Engineer: An aspartate at the end of a helix, gripped by both side chain and backbone, marks this site on YdiZ, an uncharacterized protein from Escherichia coli O157:H7. The binder is an antibody Fv.

Target: MASGDLVRYVITVMLHEDTLTEINELNNYLTRDGFLLTMTDDEGNIHELGTNTFGLISTQSEEEIRELVSGLTQSATGKDPEITITTWEEWNSNRK

Starting binder: VH: QITLKESGPTLVKPTQTLTLTCTVSGFKLRLFSFHWIRQPPGKALEWLGVIDYKGEKNYNAAFMSRLTITKDNSKNQVVLTMNNMDPVDTATYYCARTGFVGNTLVYWGQGTLVTVSS VL: DIQMTQSPSSLSASVGDRVTITCKASQDISDNLAWYQQKPGKAPKLLIYDASNRDTGVPDRFSGSGYGTDFTFTISSLQPEDIATYFCQQYDDLPFTFGQGTKLEIK

Predicted structure:
């Protein structure tokens, strides 16, 4: 059950010296848990998020999402990532 | 690696209480909901219940009078307790986890066969 | 409880054949339907979720379609390793309920 308003998150996972295998494993683990490779804006346009960048629509807090992504990245790659989390609105407004 | 594994007795006598443990690894148990499902030999899967990430429980009405699901985040374990076992409860018991988003059962344990007989 | 009626109960087909299995819900479940493959002695494996989306790593010969009450699962070109029992499952409402399964054999 969701507790709170839905937030559109954009999460960037920073790894040292990514291999193609690690990028694929990260994508697989995150998408299996409901992370998105794209985000749809309010006009219905679909936006690619880029390498190691994922969308998530959730009522969960940023702290809970960081804990989740850290654990999934460790399971997928064996690495401890640097994780950046922002809202879709902020992320989209900052790119040109 | 994400895994779930059921453990517990394989033989239980009628009227006894069954306790099964689902041990997880590769993720934090606290963040997810866990389901118990069983499959009697040659029959369809039956959903038993769920414990969600907040610890709230929902049980199938057919079993709720004798069913308890708990979790222990420190041990990475989800526990099924089912009282007053009967031969018709003979089945393979599975624990399963949903994705972080959605209600689809993405990860399953291998299952454990529990036989109820004298 | 939402009843899931699956058809057929068993099916025999040749390698390369197109295989179709249907599942009917007793009420509107939107697209809240999954398809699973189960091989003897093993746990179900998720193939299709939300009626039409393949799970990660599932070959593209497996597909699903439908919305509301009527759902279809298709194997476009049957392979020998596809011998299994296939189940639909609704997750629109609790309790989750499953179809009785379709046992698929190669003739």
């Amino acid at each position: 059950m969701a507790s709170g308003d839905l937030v559109r998150y954009v999460i960037t996972v920073m790894l040292h010296e990514d291999t193609l295998t690690e990028i694929n494993e990260l994508n697989n683990y995150l998408t299996r848990d409901g992370f998105l490779l794209t985000m749809t804006d309010d006009e219905g346009n679909i936006h690619e998020l880029g390498t190691n960048t994922f969308g998530l629509i959730s009522t969960q807090s940023e702290e809970e999402i960081r804990e989740l992504v850290s654990g999934l990245t460790q399971s997928a790659t064996g690495k401890d990532p640097e994780i950046t989390i922002t809202t879709w609105e902020e992320w989209n407004s900052n790119r040109k | 690696q994400i895994t779930l594994k059921e453990s517990g007795p394989t033989l239980v006598k009628p009227t006894q209480t069954l306790t099964l443990t689902c041990t997880v690894s590769g993720f934090k148990l606290r963040l997810f909901s866990f389901h118990w499902i069983r499959q009697p030999p040659g029959k369809a899967l039956e959903w038993l219940g769920v414990i969600d990430y907040k610890g709230e429980k929902n049980y199938n009405a057919a079993f709720m009078s004798r069913l308890t699901i708990t979790k222990d985040n420190s041990k990475n374990q989800v526990v099924l307790t089912m009282n007053n076992m009967d031969p018709v409860d003979t089945a393979t018991y599975y624990c399963a986890r949903t994705g972080f988003v959605g209600n689809t059962l993405v990860y399953w344990g291998q299952g454990t066969l529990v036989t109820v007989s004298s | 409880d939402i009843q899931m009626t699956q058809s057929p109960s068993s099916l025999s087909a040749s390698v390369g054949d197109r295989v179709t299995i249907t599942c009917k819900a007793s009420q509107d479940i939107s697209d809240n339907l999954a398809w699973y493959q189960q091989k003897p002695g093993k746990a179900p494996k998720l193939l299709i979720y939300d009626a039409s989306n393949r799970d990660t790593g599932v070959p593209d010969r497996f597909s699903g379609s439908g919305y509301g009450t009527d759902f279809t699962f298709t194997i476009s070109s049957l392979q020998p390793e596809d011998i299994a029992t296939y189940f639909c499952q609704q997750y629109d409402d609790l309790p989750f309920t499953f179809g009785q399964g379709t046992k698929l054999e190669i003739k």

How do they meet?

Analyst: With each chain numbered sequentially, target D33 forms a salt bridge with heavy R97 and hydrogen-bonds to the backbone of heavy F100 and V101 in CDR-H3. Target R32 meets heavy V106 and Y107 and light D55 and T56, while CDR-H1 covers target E67 and L68. Every structure and binding outcome here is a prediction, with no measurement behind it.

Engineer: What does heavy R97→H/Y107→D do to this baseline?

Analyst: It is predicted to impair binding severely. These CDR-H3 residues hold target D33 and R32 in the baseline, and without them no reliable pose emerges. Either loss could be responsible.

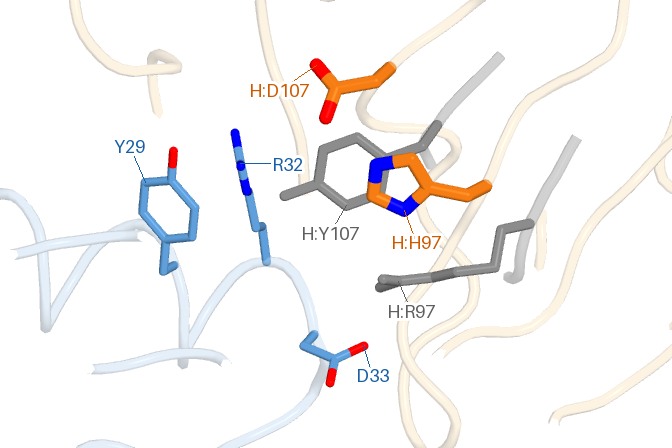
Heavy R97→H/Y107→D near target Y29, R32 and D33, with old side chains gray, new ones orange and target residues blue. Dashes in these pictures mark polar contacts in a single prediction; some don't hold up in repeat predictions, and the text doesn't count them.

Engineer: And heavy K28→S/K54→D/V101→T/T104→V?

Analyst: Predicted affinity is about the same, so the baseline stays. Heavy S28 adds a hydrogen bond to target E67, and heavy D54 rests against target M1. Heavy T101, branched like valine, keeps the backbone bond to target D33, while heavy 104 remains out of steady contact.

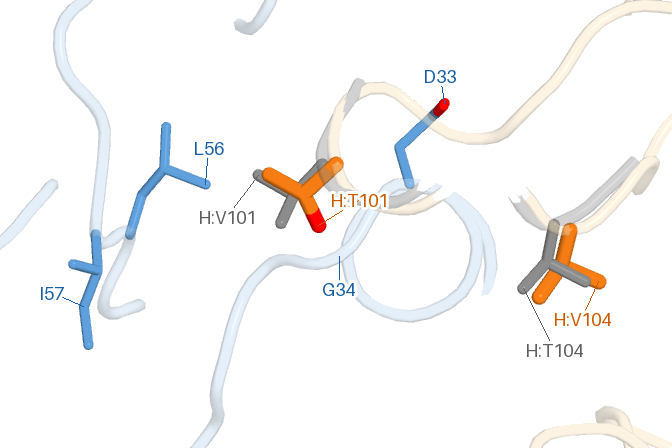
Heavy V101→T/T104→V with target D33, G34, L56 and I57.

Engineer: How about heavy K28→S/F100→Y?

Analyst: The pair is predicted to be harmless, with no gain to keep. Serine again bonds to target E67. Tyrosine loses phenylalanine's contact with target Q60 but preserves the backbone bonds and still lies against target D33, L56 and L68.

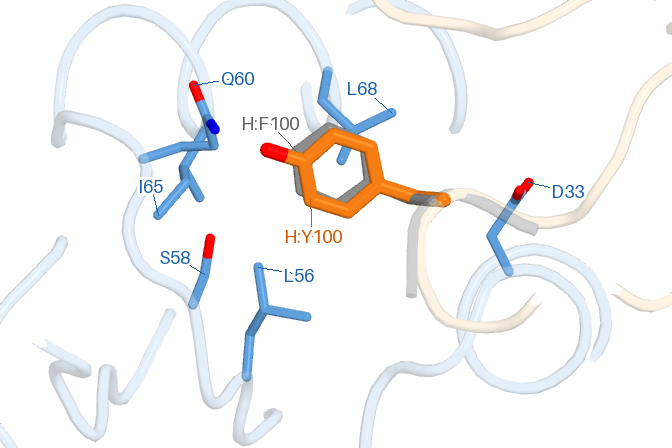
Heavy F100→Y among target D33, L56, Q60 and L68.

Engineer: What comes of heavy Y53→T/G99→K?

Analyst: It is predicted to improve binding and becomes the baseline. Heavy 53, in CDR-H2, gives up target Q60. Where glycine only grazes the target, heavy K99 hydrogen-bonds to the backbone of target R32 and lies against D33. Heavy V101 also gains target G34, and light T56 bonds to target T31. Lysine's reach may help, but neither replacement is tested alone.

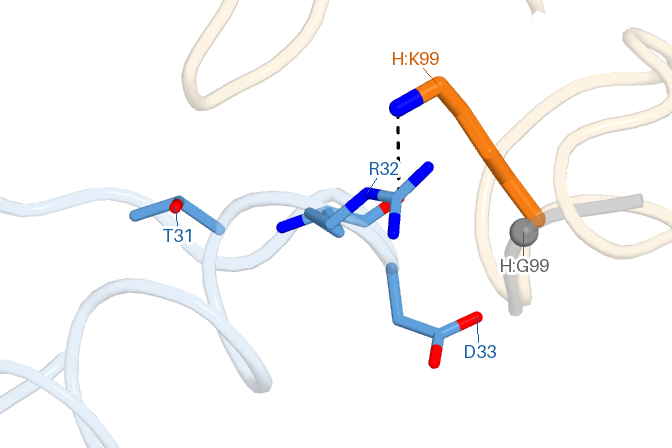
Heavy G99→K beside target T31, R32 and D33.

Engineer: What about heavy L31→Y/K54→I/V101→M/Y107→D?

Analyst: Predicted affinity is far lower. The design alters the leucine covering target E64, E67 and L68, along with residues touching target R32, D33 and G34. Its pose is too uncertain to single out a cause.

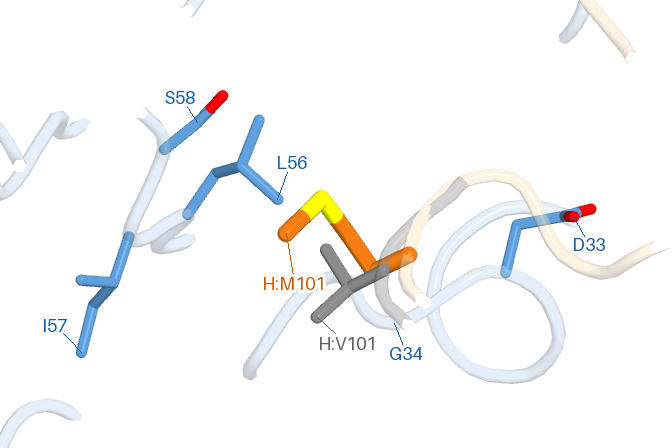
Heavy V101→M near target D33, G34 and L56.

Engineer: And heavy R30→H/D52→F/F100→S/V101→L?

Analyst: This is predicted to destabilize the complex greatly, leaving no trustworthy pose. Serine probably cannot fill the ring's place against target L56 and L68, although the arginine paired with target E67 also goes, and the effects cannot be separated.

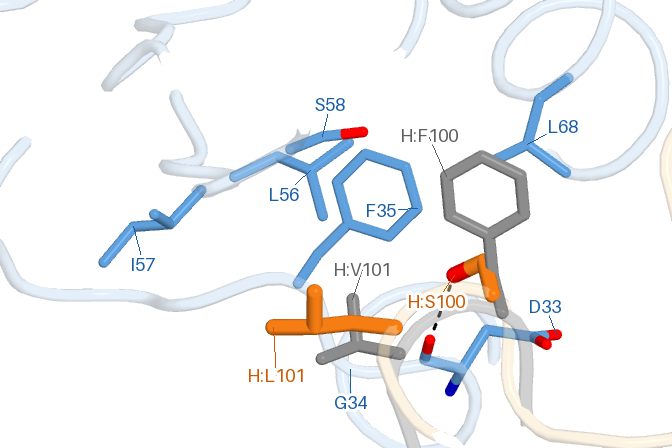
Heavy F100→S/V101→L with target D33, G34, L56 and L68.

Engineer: What does heavy R30→N do alone?

Analyst: It is predicted to be neutral and is not kept. The salt bridge to target E67 dwindles to a glancing touch, suggesting that this CDR-H1 charge pair is dispensable.

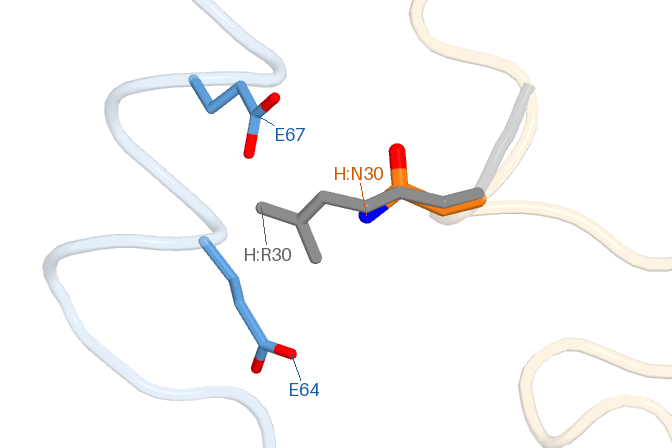
Heavy R30→N beside target E64 and E67.

Engineer: How does heavy K99→G/F100→Y/T104→A/L105→F fare?

Analyst: It roughly matches the baseline in silico, so the baseline stands. Lysine's bond to target R32 disappears, as does some packing elsewhere, while heavy Y100 bonds to target E64. Heavy 104 and 105 make no lasting contact. Gains may offset losses, or lysine may matter less than its contacts suggest.

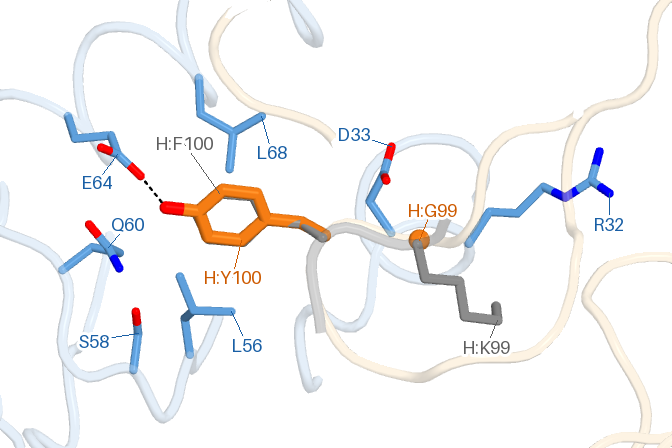
Heavy K99→G/F100→Y with target R32, D33, E64 and L68.

Engineer: And heavy Y107→D with light T56→S?

Analyst: Together they are predicted to be harmful. Aspartate trades tyrosine's packing against target R32 for a salt bridge, and the serine in CDR-L2 loses target N28 and T31. Contacts also shift around CDR-H1. The new charge pair apparently does not repay the lost packing.

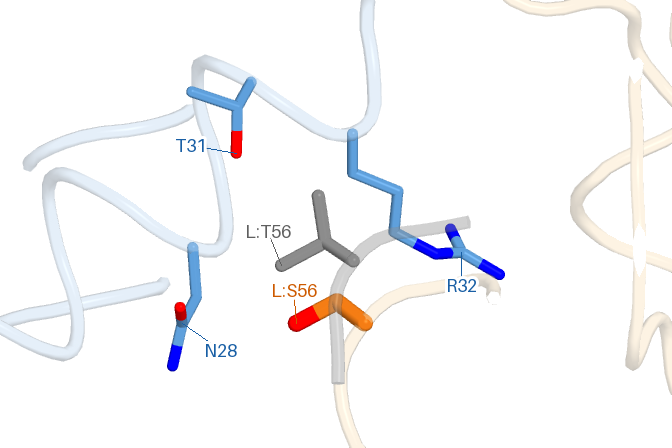
Light T56→S beside target N28, T31 and R32.

Engineer: What happens with heavy V101→Q?

Analyst: Predicted affinity is lower. Glutamine reaches the target strand from L56 to S58 and forms hydrogen bonds there, but heavy 100 and 101 both lose their backbone pairing with target D33. That pairing seems worth more than the new bonds.

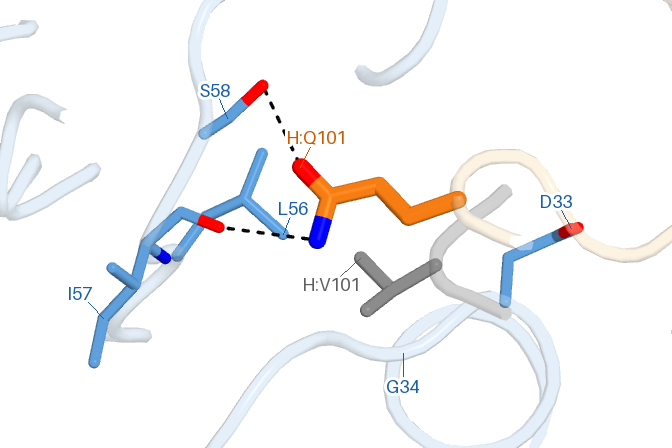
Heavy V101→Q with target D33, L56, I57 and S58.

Engineer: And heavy L31→K/F100→K?

Analyst: It underperforms badly in silico, with no dependable pose. Both original side chains cover target L68, and burying charges against a leucine is likely to be costly.

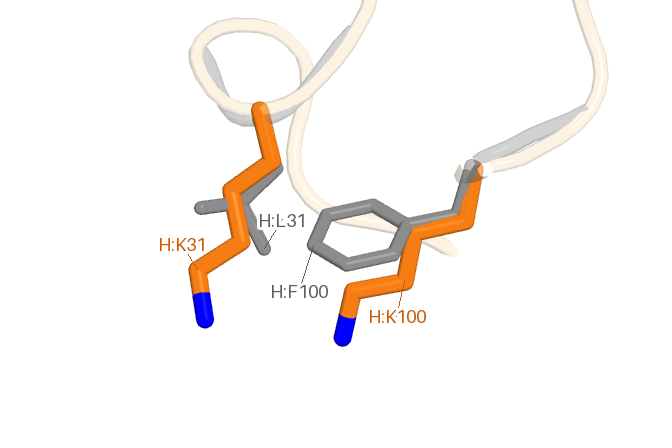
Heavy L31→K/F100→K, with the old binder laid onto the new pose and no target residue near enough to draw.

Engineer: What of heavy L31→F/F32→Y/F100→Y/V101→M?

Analyst: It is predicted to impair binding greatly. Heavy F31 adds target Q60, heavy Y32 bonds to target D33, and heavy Y100 bonds to target S58 and Q60. Heavy M101, however, leaves target D33 and G34 for S58. That echoes glutamine's shift and may contribute, though it is not isolated here.

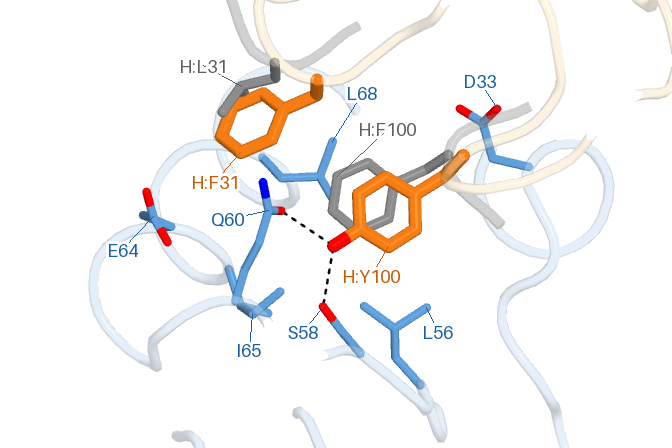
Heavy L31→F/F100→Y among target D33, S58, Q60 and L68.

Engineer: How does heavy K54→I do by itself?

Analyst: It is predicted to destabilize the complex. Neither side chain touches the target steadily. Heavy F32 loses target D33 while other contacts appear, so the contacts offer no clear explanation.

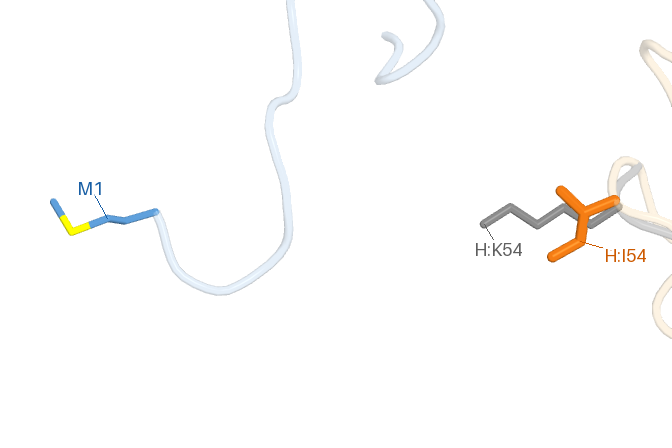
Heavy K54→I near target M1.

Engineer: And heavy G26→S/L31→H/K54→M/V106→D?

Analyst: Predicted affinity is much lower, and the pose is unreliable. In the baseline, heavy G26 bonds to target S75, heavy L31 covers target L68, and heavy V106 brushes target R32. A more polar residue over that target leucine is one possible cause among several.

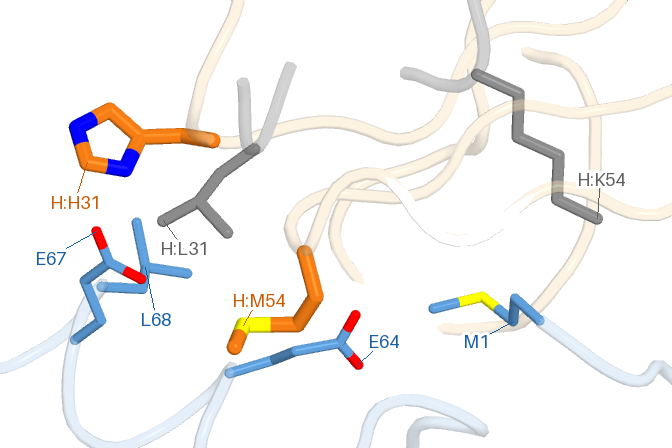
Heavy L31→H/K54→M with target M1, E64, E67 and L68.

Engineer: What does light T56→V give?

Analyst: It is predicted to stabilize the complex and joins the baseline. Valine stays against target N28 and R32 while dropping the hydrogen bond to T31. Since it has threonine's shape without the hydroxyl, this spot appears to favor nonpolar packing.

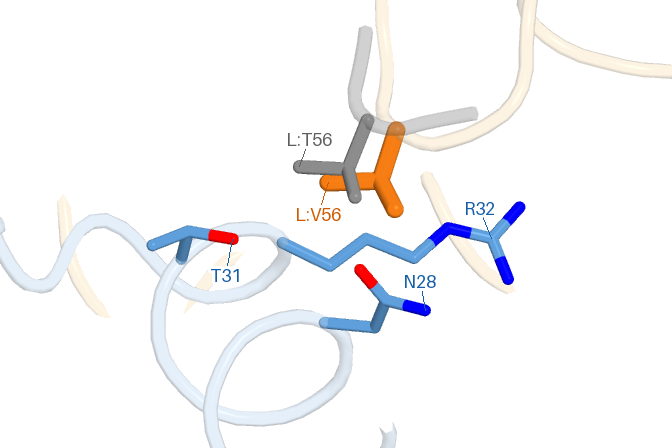
Light T56→V beside target N28, T31 and R32.

Engineer: How about heavy V101→N?

Analyst: That is predicted to be harmful. Asparagine bonds to target Q60, but heavy 100 and 101 again lose their backbone pairing with target D33, and heavy F100 leaves target L56. The amide may draw the loop out of position.

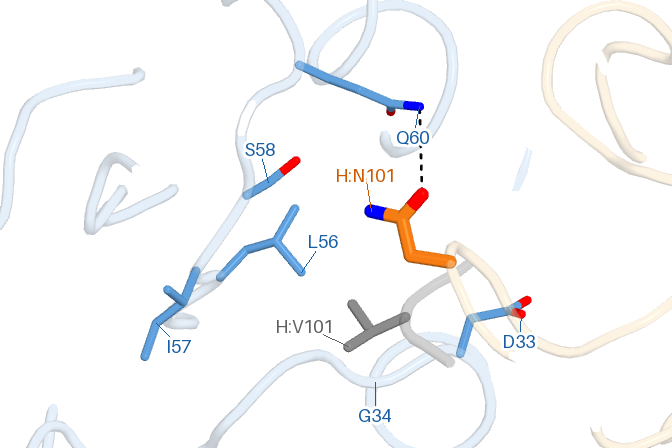
Heavy V101→N with target D33, G34, L56 and Q60.

Engineer: And heavy V101→S?

Analyst: It underperforms in silico. Serine keeps both the backbone bond to target D33 and the contact with G34, so the contacts do not explain the drop. Perhaps branching, as in valine and threonine, steadies the backbone.

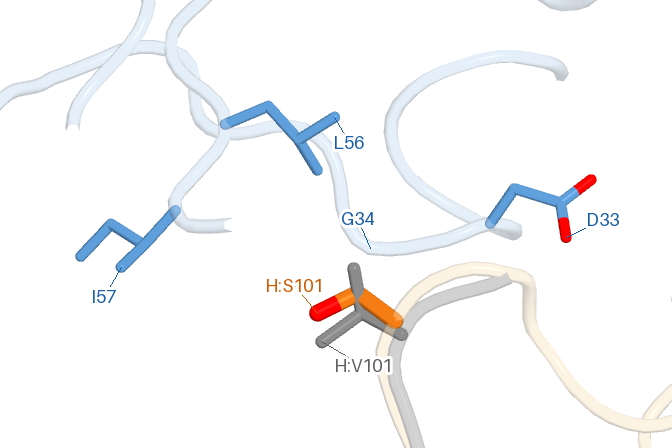
Heavy V101→S near target D33, G34, L56 and I57.

Engineer: What about heavy V106→L?

Analyst: Predicted binding hardly changes, and valine stays. Leucine also rests on target R32. Heavy K99 and Y107 lose packing while heavy I2 gains target S75, so the extra bulk brings no evident benefit.

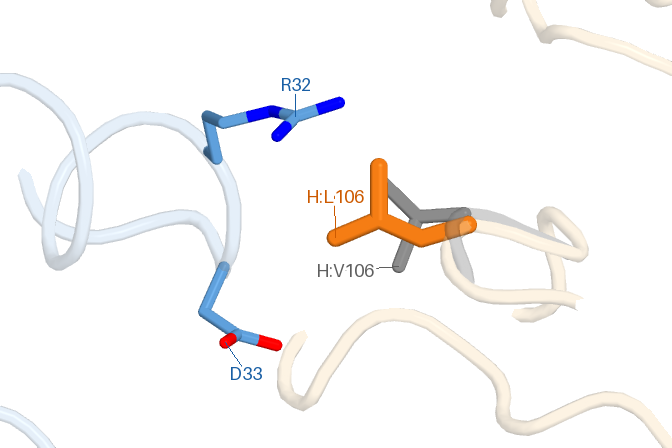
Heavy V106→L beside target R32 and D33.

Engineer: And heavy R30→K/L31→F/F100→Y with light F96→Y?

Analyst: Predicted affinity is slightly higher, making this the baseline. Heavy K30 keeps the salt bridge to target E67, and heavy K28 gains one. Heavy F31 covers the same target residues as leucine, heavy Y100 trades contact with target Q60 for a bond to target S58, and light 96 makes no steady contact. No single replacement can take the credit.

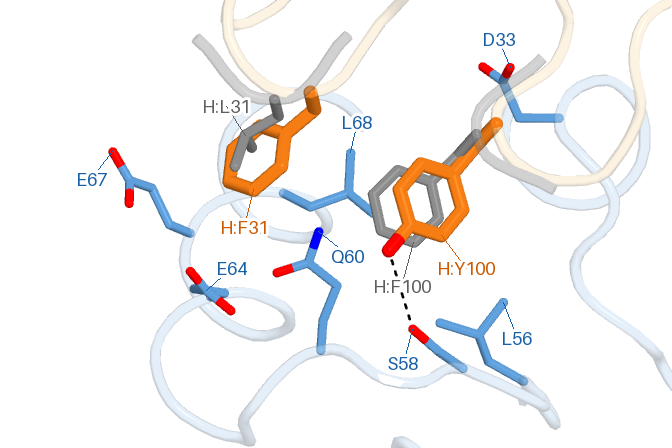
Heavy L31→F/F100→Y among target D33, S58, E67 and L68.

Engineer: Which design is best overall?

Analyst: That one, which far outperforms the start in silico. It carries heavy R30→K/L31→F/Y53→T/G99→K/F100→Y and light T56→V/F96→Y.

Final binder: VH: QITLKESGPTLVKPTQTLTLTCTVSGFKLKFFSFHWIRQPPGKALEWLGVIDTKGEKNYNAAFMSRLTITKDNSKNQVVLTMNNMDPVDTATYYCARTKYVGNTLVYWGQGTLVTVSS VL: DIQMTQSPSSLSASVGDRVTITCKASQDISDNLAWYQQKPGKAPKLLIYDASNRDVGVPDRFSGSGYGTDFTFTISSLQPEDIATYFCQQYDDLPYTFGQGTKLEIK

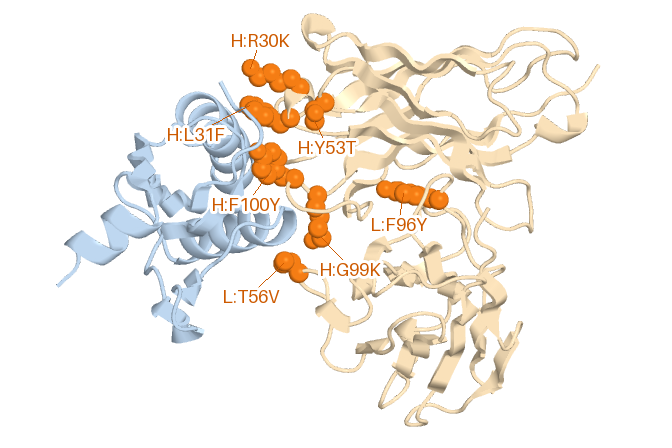
The final complex, with the target pale blue, the binder pale orange and side chains that differ from the start as orange spheres.

Engineer: So what does this target want from a binder?

Analyst: The predictions favor an interface centered on target D33, with heavy R97 pairing with its charge and heavy 100 and 101 with its backbone. Heavy 100 suits phenylalanine or tyrosine, and heavy 101 a small branched residue, valine or possibly threonine. Leucine or phenylalanine at heavy 31 covers target L68. Around target R32, they favor tyrosine at heavy 107, an aliphatic residue at heavy 106 and valine at light 56, beside the light D55 salt bridge. Heavy T53 and K99 are favored as a pair, while the charge at heavy 30 looks optional.

They argue against glutamine, asparagine or serine at heavy 101 and isoleucine at heavy 54. From combined replacements only, they also disfavor aspartate at heavy 107, methionine at heavy 101, serine or lysine at heavy 100, and lysine, histidine or tyrosine at heavy 31. Extra hydrogen bonds are not expected to help when they cost the backbone pairing with target D33.